Target, the thiamine biosynthesis protein ThiS from Anaerococcus: MVLINGKEVKIKNEISLYEFLKENKFDPHFVAVEVNQELVKRENFKNFLVKDGYKVEVFSFVGGG

Starting antibody Fv, heavy and light variable domains: VH: EVHLVESGGALVKPGGSLKLSCAASGFNFRRAMMSWVRQTPDKRLEWVATIEIINGGTYYPDSVKGQFTISRDNAKNTLYLQMSSLKSEDTAMYYCSIYINITSDYWGQGTSVTVSS VL: DVLMTQTPLSLPVSLGDQASISCKSSQSDDDDDDDFHIEWYLQKPGQSPKLLVYKVSNLASGVPDRFSGSGSGTDFTLKISRVEAEDLGTYYCFQISLDWRAFGGGTKLEIK

The predicted pose of the binder on its target:
Amino acid sequence: MVLINGKEVKIKNEISLYEFLKENKFDPHFVAVEVNQELVKRENFKNFLVKDGYKVEVFSFVGGG
Amino acid sequence: EVHLVESGGALVKPGGSLKLSCAASGFNFRRAMMSWVRQTPDKRLEWVATIEIINGGTYYPDSVKGQFTISRDNAKNTLYLQMSSLKSEDTAMYYCSIYINITSDYWGQGTSVTVSS
Amino acid sequence: DVLMTQTPLSLPVSLGDQASISCKSSQSDDDDDDDFHIEWYLQKPGQSPKLLVYKVSNLASGVPDRFSGSGSGTDFTLKISRVEAEDLGTYYCFQISLDWRAFGGGTKLEIK
């Protein structure tokens, strides 16, 4: 289980943060993301793997936070 | 209503430095993705810097990487562009711009930078 | 750095003509599922650029429906079905990626 903005979601396999955001209906081009309270830089979105037990916080222009 | 006012543009000699400011109001400043864009005398638009939401990362094209630094002061609602080692190619009108949401953006009026001997 | 090649550089028209502007990206660094972030801007003389189209084909607020955007991959088009005097100015395409952005070189739409 992975937490995204406090909500539990299942992942089948480890996936990139980019794909995880898209699966959860966020636009990666317009959000900031912390994983386990550390900011993930945009250039790393496609290479950063989301793993079971991670806490993902997504911040956007509207409704973020 | 969103309000952006650029300032700090000047005539400078090659090799000089300049810090531009963009005073902002009418939106949640710390939640904005903000950029600097310049327009050269031949009317080309060039993206020169972006700063992420929530004081995230900064991004630059290769042409100004290591030369320009974008920053912001959330307490003052002010965006900055620190420019160094200025060249004649950096002569342009410099705009700050923001994305508040995907369907609307805002640009200031610009501040003029001229690099000339 | 990514190049956005915009053609034509100058587009002379009569009022009421159709106009078509092309934008080609040097890089196919696009999203999976064809989620391209291509914008079109109009800059009228003495003004800052204004957003017309976002995400390839969506009109920004207040933009008349005589404007339309299309395209995918590296090839994108802005069309104006009937040019009006208020449409004159310089058009720019703009590509947004995760960590880079690029403008096209501009197309000046002007009266013959």

The site on ThiS includes a loop bearing Asp27, His29 and Phe30, helical residues such as Tyr18, Lys22, Arg42 and Lys46, and the stretch from Phe59 onward. Residues labelled heavy or light belong to the antibody and are numbered sequentially along each chain. All structures and binding outcomes here are computer predictions, not measurements. Each mutant is compared with the reference, the best design so far, which changes only where stated.

## Light S97G

Q: What happens when light Ser97 in CDR-L3 becomes glycine?

A: Predicted affinity increases, and this mutant becomes the reference. Both residues only graze target His29, so the contacts do not explain the gain. Glycine may let the loop bend more comfortably.

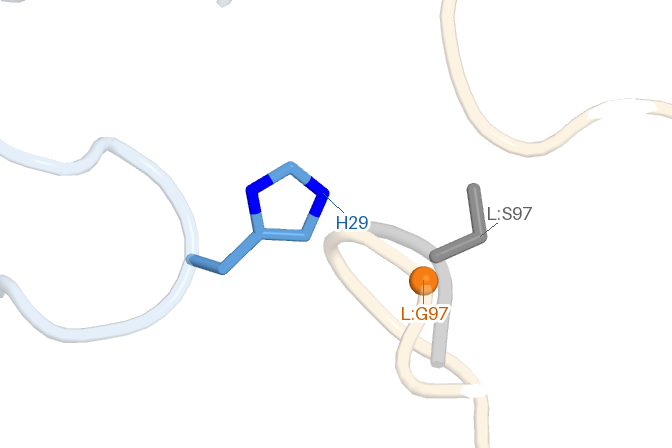
Light S97G beside target His29, with the old side chain gray, the new one orange and target residues blue. Throughout, dashed lines are the polar contacts of just the one model drawn; the text goes by what most predictions agree on, which may be fewer bonds.

## Heavy Y99V

Q: How does valine fare in place of heavy Tyr99 in CDR-H3?

A: Predicted binding is unchanged. Tyrosine rests against target Phe30, whereas the shorter valine merely brushes Phe61. The aromatic ring appears dispensable.

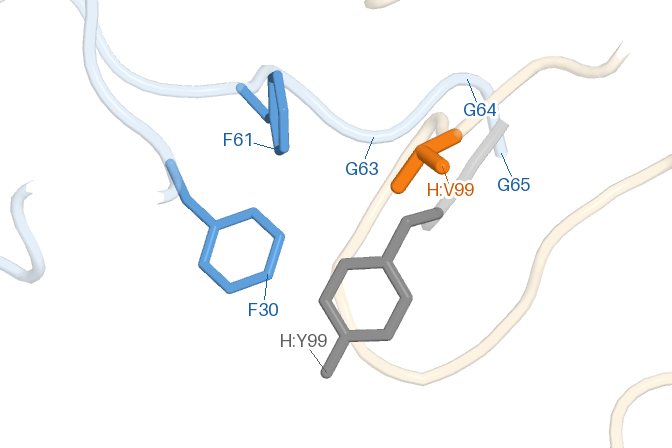
Heavy Y99V with target Phe30, Phe61 and Gly63 to Gly65.

## Heavy I100L

Q: What if heavy Ile100 in CDR-H3 becomes its isomer, leucine?

A: The predicted effect is neutral. Faint contact with target Val62 and Gly64 gives way to equally faint contact with Phe61 and Val62.

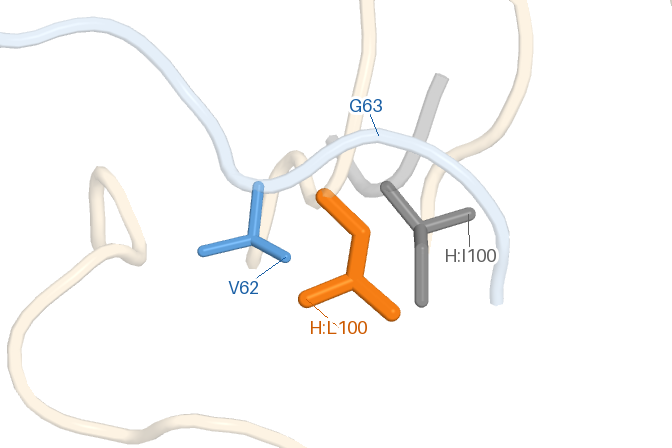
Heavy I100L with target Val62 and Gly63.

## Heavy Y99R

Q: What does arginine do in place of heavy Tyr99?

A: Predicted binding is improved, and Y99R joins the reference. Arginine lies against target Phe30, as tyrosine does. A positive side chain can interact favorably with an aromatic ring, which might explain a gain that valine does not offer.

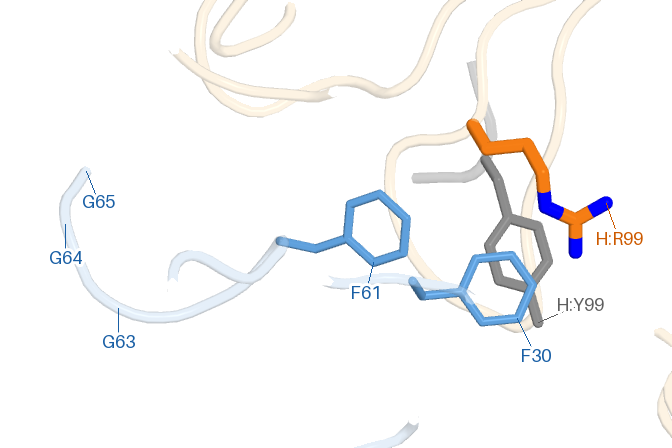
Heavy Y99R with target Phe30, Phe61 and Gly63 to Gly65.

## Light D33G

Q: What follows when light Asp33 in CDR-L1 becomes glycine?

A: Predicted affinity holds steady. A hydrogen bond to target Tyr18 and a salt bridge to Lys22 disappear. Meanwhile light His37 settles against target Asp27 and light Lys55 forms a salt bridge with it, possibly compensating.

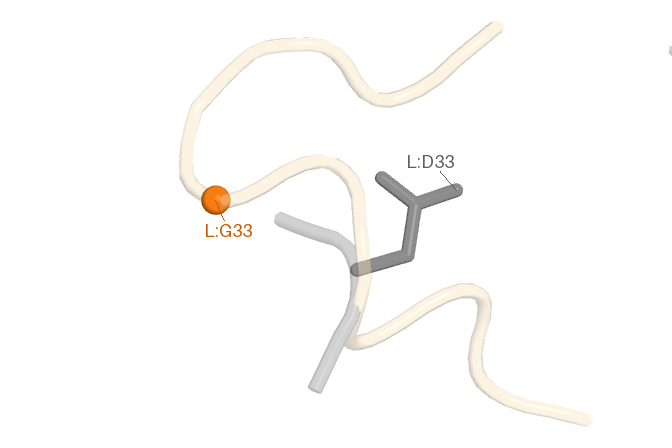
Light D33G, with the old binder laid onto the new pose and no target residue near enough to draw.

## Light H37L+G97V

Q: How do leucine at light 37 in CDR-L1 and valine at light 97 fare together?

A: Predicted affinity decreases. Leucine keeps the histidine's contact with target His29 and Phe30 but cannot hydrogen-bond to Asp27, while valine still only skims His29. Elsewhere, heavy Arg99 shifts from target Phe30 to Phe61, heavy Glu52 loses packing against Arg42, and light Asp35 gains contact with His29 and Lys46. Either mutation could be responsible.

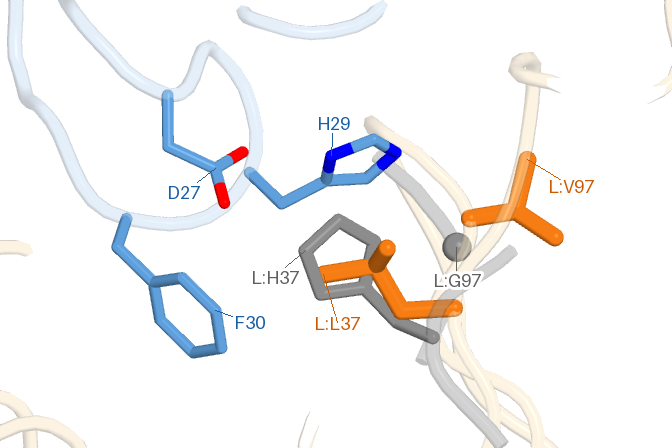
Light H37L+G97V with target Asp27, His29 and Phe30.

## Light D31W

Q: What comes of replacing light Asp31 in CDR-L1 with tryptophan?

A: Predicted binding stays about the same. Aspartate only just reaches target Lys46, and the large ring finds no lasting partner.

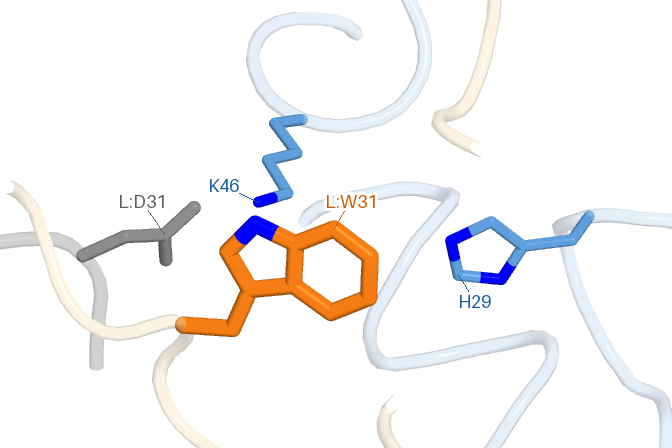
Light D31W with target His29 and Lys46.

## Light D35Y

Q: How does tyrosine compare with light Asp35 in CDR-L1?

A: The predicted effect is negligible. In the reference, aspartate sits near target Asp27, another negative charge. Tyrosine removes that pairing and leans on Lys22, Asp27 and Pro28, so the contacts suggest a gain that does not appear.

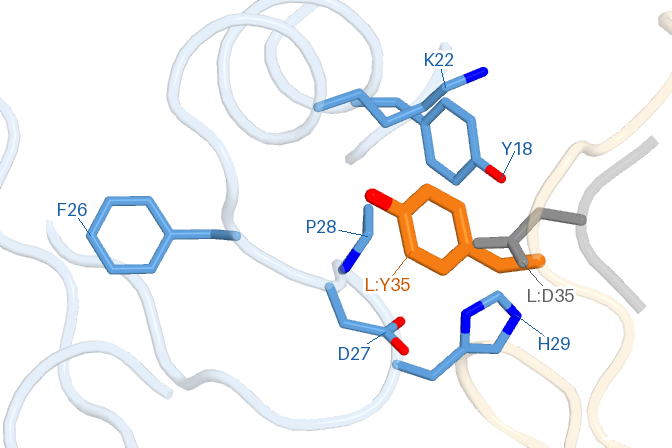
Light D35Y with target Tyr18, Lys22 and Phe26 to His29.

## Heavy N101S

Q: What if heavy Asn101 in CDR-H3 shrinks to serine?

A: Predicted affinity is essentially unaltered. Both small polar residues make only glancing contact with target Phe61.

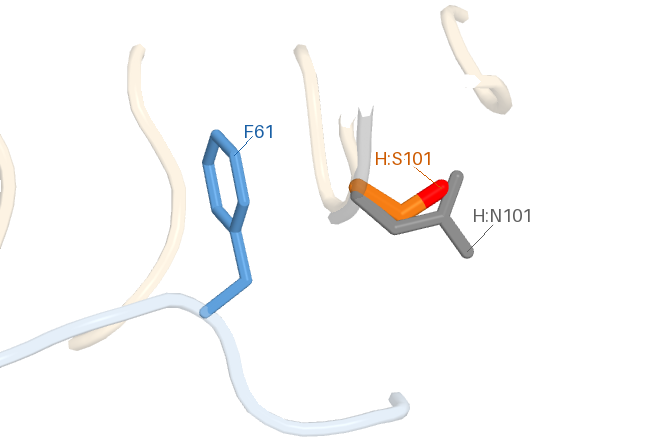
Heavy N101S with target Phe61.

## Light D33Y

Q: What does tyrosine do in place of light Asp33?

A: Predicted binding is unchanged. The ring rests against target Lys22, replacing the salt bridge, and the hydrogen bond to Tyr18 goes. With glycine also tolerated, these polar links seem optional.

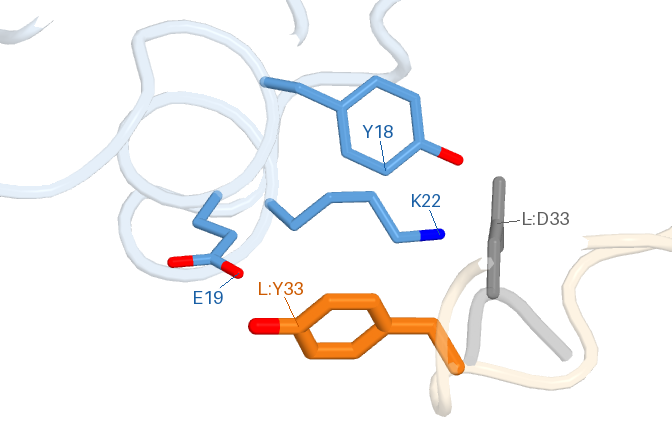
Light D33Y, with the old binder laid onto the new pose, beside target Tyr18, Glu19 and Lys22.

## Light L98V

Q: What happens when light Leu98 in CDR-L3 becomes valine?

A: Predicted affinity stays level. Leucine nestles among target Tyr18, Pro28, His29, Phe45 and Lys46, with a backbone hydrogen bond to Arg42. Valine gives up Pro28 and Lys46 but keeps the rest, and both it and light Asp99 now press against Arg42. A smaller hydrophobic side chain apparently fills this pocket adequately.

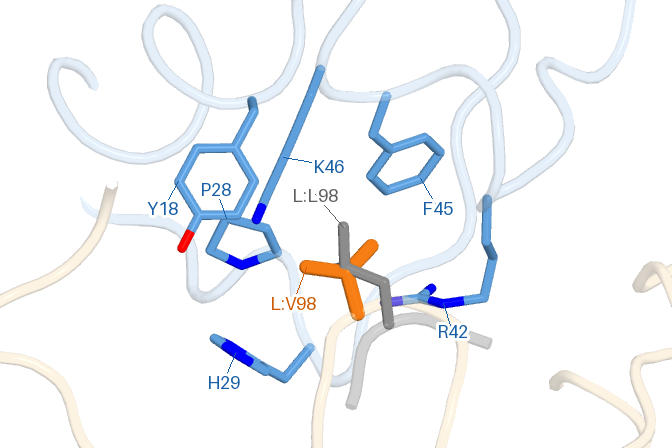
Light L98V with target Tyr18, Pro28, His29, Arg42, Phe45 and Lys46.

## Heavy G56I+I100Y

Q: What results from isoleucine at heavy 56 in CDR-H2 together with tyrosine at heavy 100?

A: The predicted effect is negative. Ile56 makes firmer contact with target Leu39 than glycine does, and Tyr100 lies against Val62 with a hydrogen bond between their backbones. However, heavy Met33, Glu52 and Ile53 lose their packing against target Phe30, Arg42 and Ser60, respectively. The added bulk may displace established contacts, though neither mutation can be singled out.

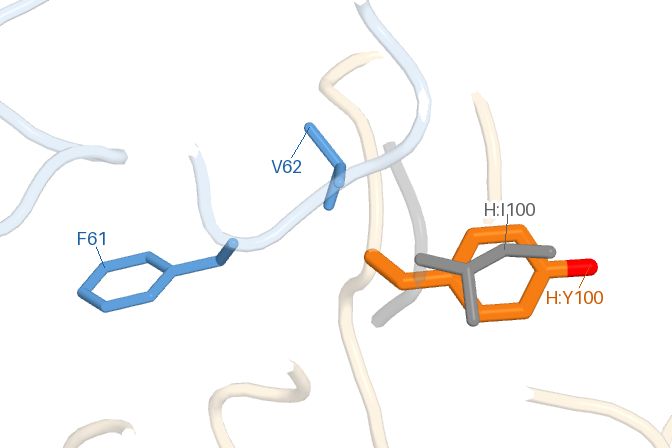
Heavy I100Y with target Phe61 and Val62.

## Light L98G

Q: What if light Leu98 becomes glycine?

A: Predicted affinity decreases sharply. The backbone hydrogen bond to target Arg42 survives, but the pocket contacts vanish. Heavy Tyr59 also loses target Arg42, light Asp99 loses Glu43, and heavy Arg99 moves from Phe30 to Phe61. The leucine side chain seems to anchor the wider interface.

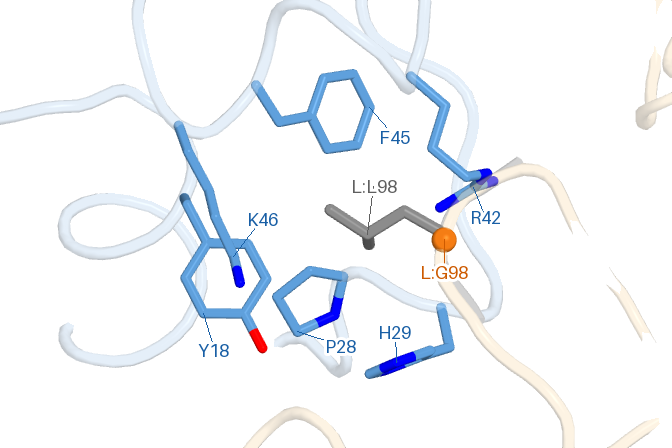
Light L98G with target Tyr18, Pro28, His29, Arg42, Phe45 and Lys46.

## Heavy I100W+N101W

Q: How do tryptophans fare at both heavy 100 and 101?

A: Predicted binding is reduced. Trp100 reaches target Gly63 and Gly64, while Trp101 only brushes Phe30 and Phe61. Heavy Met33 and light Ile96 both lose contact with target Phe30, suggesting that the pair trades central packing for less useful contact at the edge.

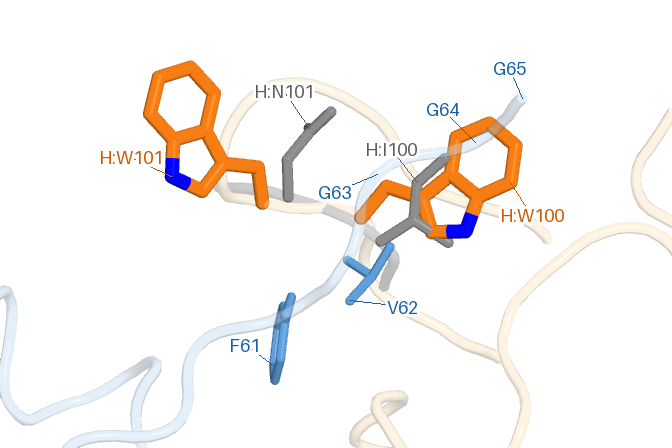
Heavy I100W+N101W with target Phe61, Val62 and Gly63 to Gly65.

## Light L98Q

Q: What does glutamine do in place of light Leu98?

A: The predicted effect is strongly negative. Glutamine touches target Tyr18, His29 and Arg42, keeps the backbone hydrogen bond and adds one to His29. It loses Pro28, Phe45 and Lys46, and light Asp99 parts from target Glu43. Since the tolerated valine keeps Phe45, hydrophobic contact there probably matters more than an extra hydrogen bond.

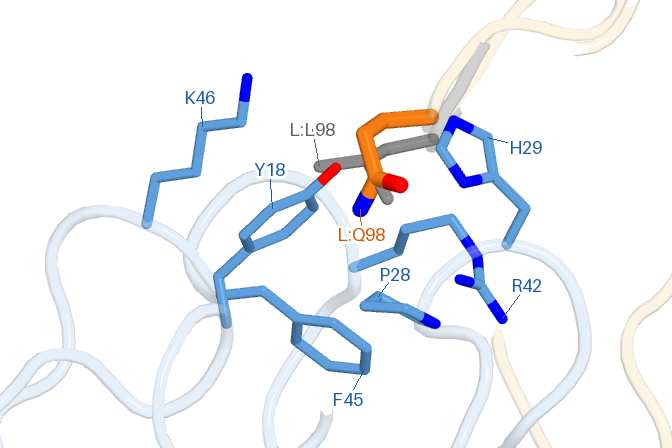
Light L98Q with target Tyr18, Pro28, His29, Arg42, Phe45 and Lys46.

## Heavy E52D+G56K

Q: What follows from aspartate at heavy 52 and lysine at heavy 56, both in CDR-H2?

A: Predicted affinity increases, and both mutations enter the reference. The shorter Asp52 keeps the salt bridge to target Arg42, and its packing shifts from that residue to Ala32. Lys56 lies along target Leu39, which glycine hardly reaches, and forms a salt bridge with Glu34. Lysine's carbon chain and charged tip plausibly suit this mixed surface, but the credit belongs to the pair.

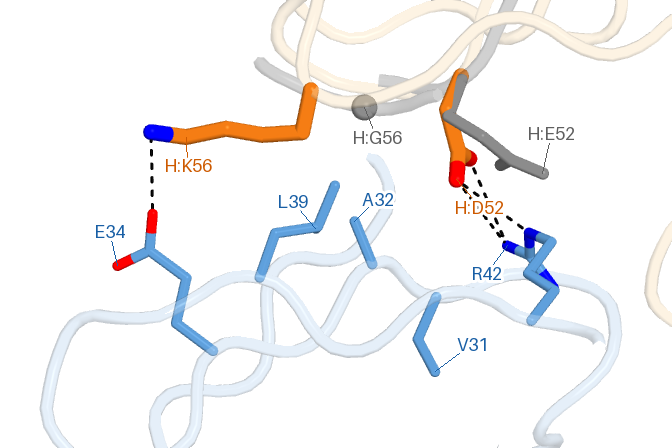
Heavy E52D+G56K with target Val31, Ala32, Glu34, Leu39 and Arg42.

## Light L98G revisited

Q: How does glycine at light 98 fare with heavy Asp52 and Lys56 present?

A: Predicted binding is greatly reduced. Glycine vacates the pocket, only grazing target His29 and Arg42, and light Asp99 loses target Glu43. Heavy Ile53 and Lys56 gain contact with target Ala32, and Lys56 with Phe59, but this apparently cannot replace the anchor.

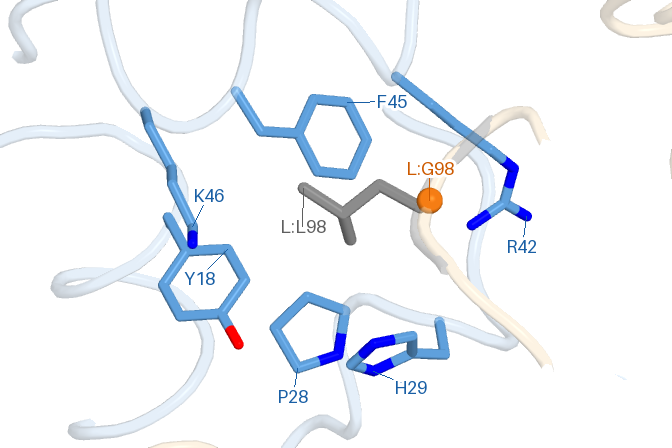
Light L98G with target Tyr18, Pro28, His29, Arg42, Phe45 and Lys46.

## Light D99R

Q: What happens when light Asp99 in CDR-L3 reverses its charge to arginine?

A: Predicted affinity decreases. Aspartate sits against target Glu43 despite their shared negative charge. Arginine keeps the contact but forms no salt bridge. The contacts leave the loss unexplained, though nearby target Arg42 and Lys46 might disfavor another positive charge.

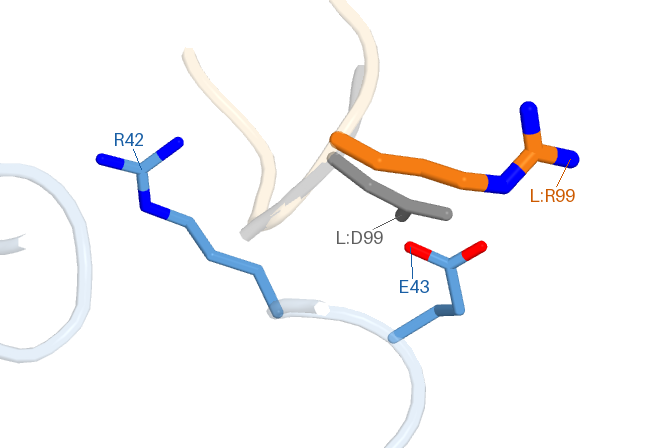
Light D99R with target Arg42 and Glu43.

## The resulting design

The best design overall carries light S97G and heavy E52D+G56K+Y99R. Its predicted binding is greatly improved over the start, and its modelled interface is moderately confident.

Final sequences: VH: EVHLVESGGALVKPGGSLKLSCAASGFNFRRAMMSWVRQTPDKRLEWVATIDIINKGTYYPDSVKGQFTISRDNAKNTLYLQMSSLKSEDTAMYYCSIRINITSDYWGQGTSVTVSS VL: DVLMTQTPLSLPVSLGDQASISCKSSQSDDDDDDDFHIEWYLQKPGQSPKLLVYKVSNLASGVPDRFSGSGSGTDFTLKISRVEAEDLGTYYCFQIGLDWRAFGGGTKLEIK

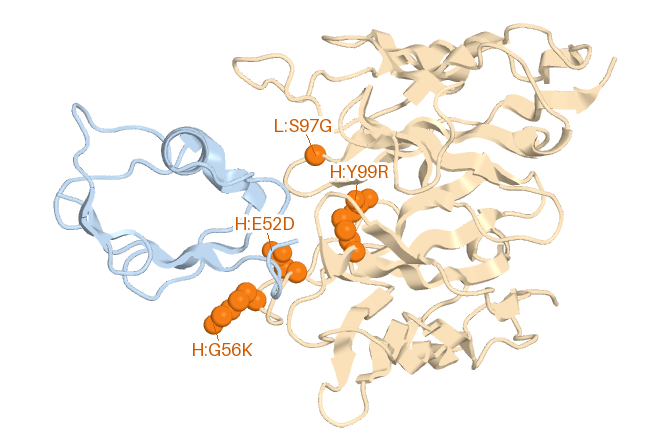
The final complex, with the target pale blue, the antibody pale orange and side chains that differ from the start as orange spheres.

## What ThiS wants from a binder

Above all, the predictions favor a hydrophobic side chain at light 98, leucine or valine, in the pocket formed by target Tyr18, His29 and Phe45. Beside it, they prefer glycine to serine at light 97.

Target Phe30 is surrounded by heavy Met33, Arg99 and Ile102 and light His37 and Ile96, with arginine the best residue tried at heavy 99. In CDR-H2, the predictions favor heavy Asp52 and Lys56 together, opposite target Arg42 and Glu34, while heavy Ile53 and Ile54 cover target Phe59 to Phe61. Light 31, 33 and 35 tolerate the changes tried.

The predictions argue against glycine or glutamine at light 98, arginine at light 99, and the combinations light H37L+G97V, heavy G56I+I100Y and heavy I100W+N101W. Each of those combinations loses some packing against target Phe30, so new contacts seem a poor trade for disturbing that center.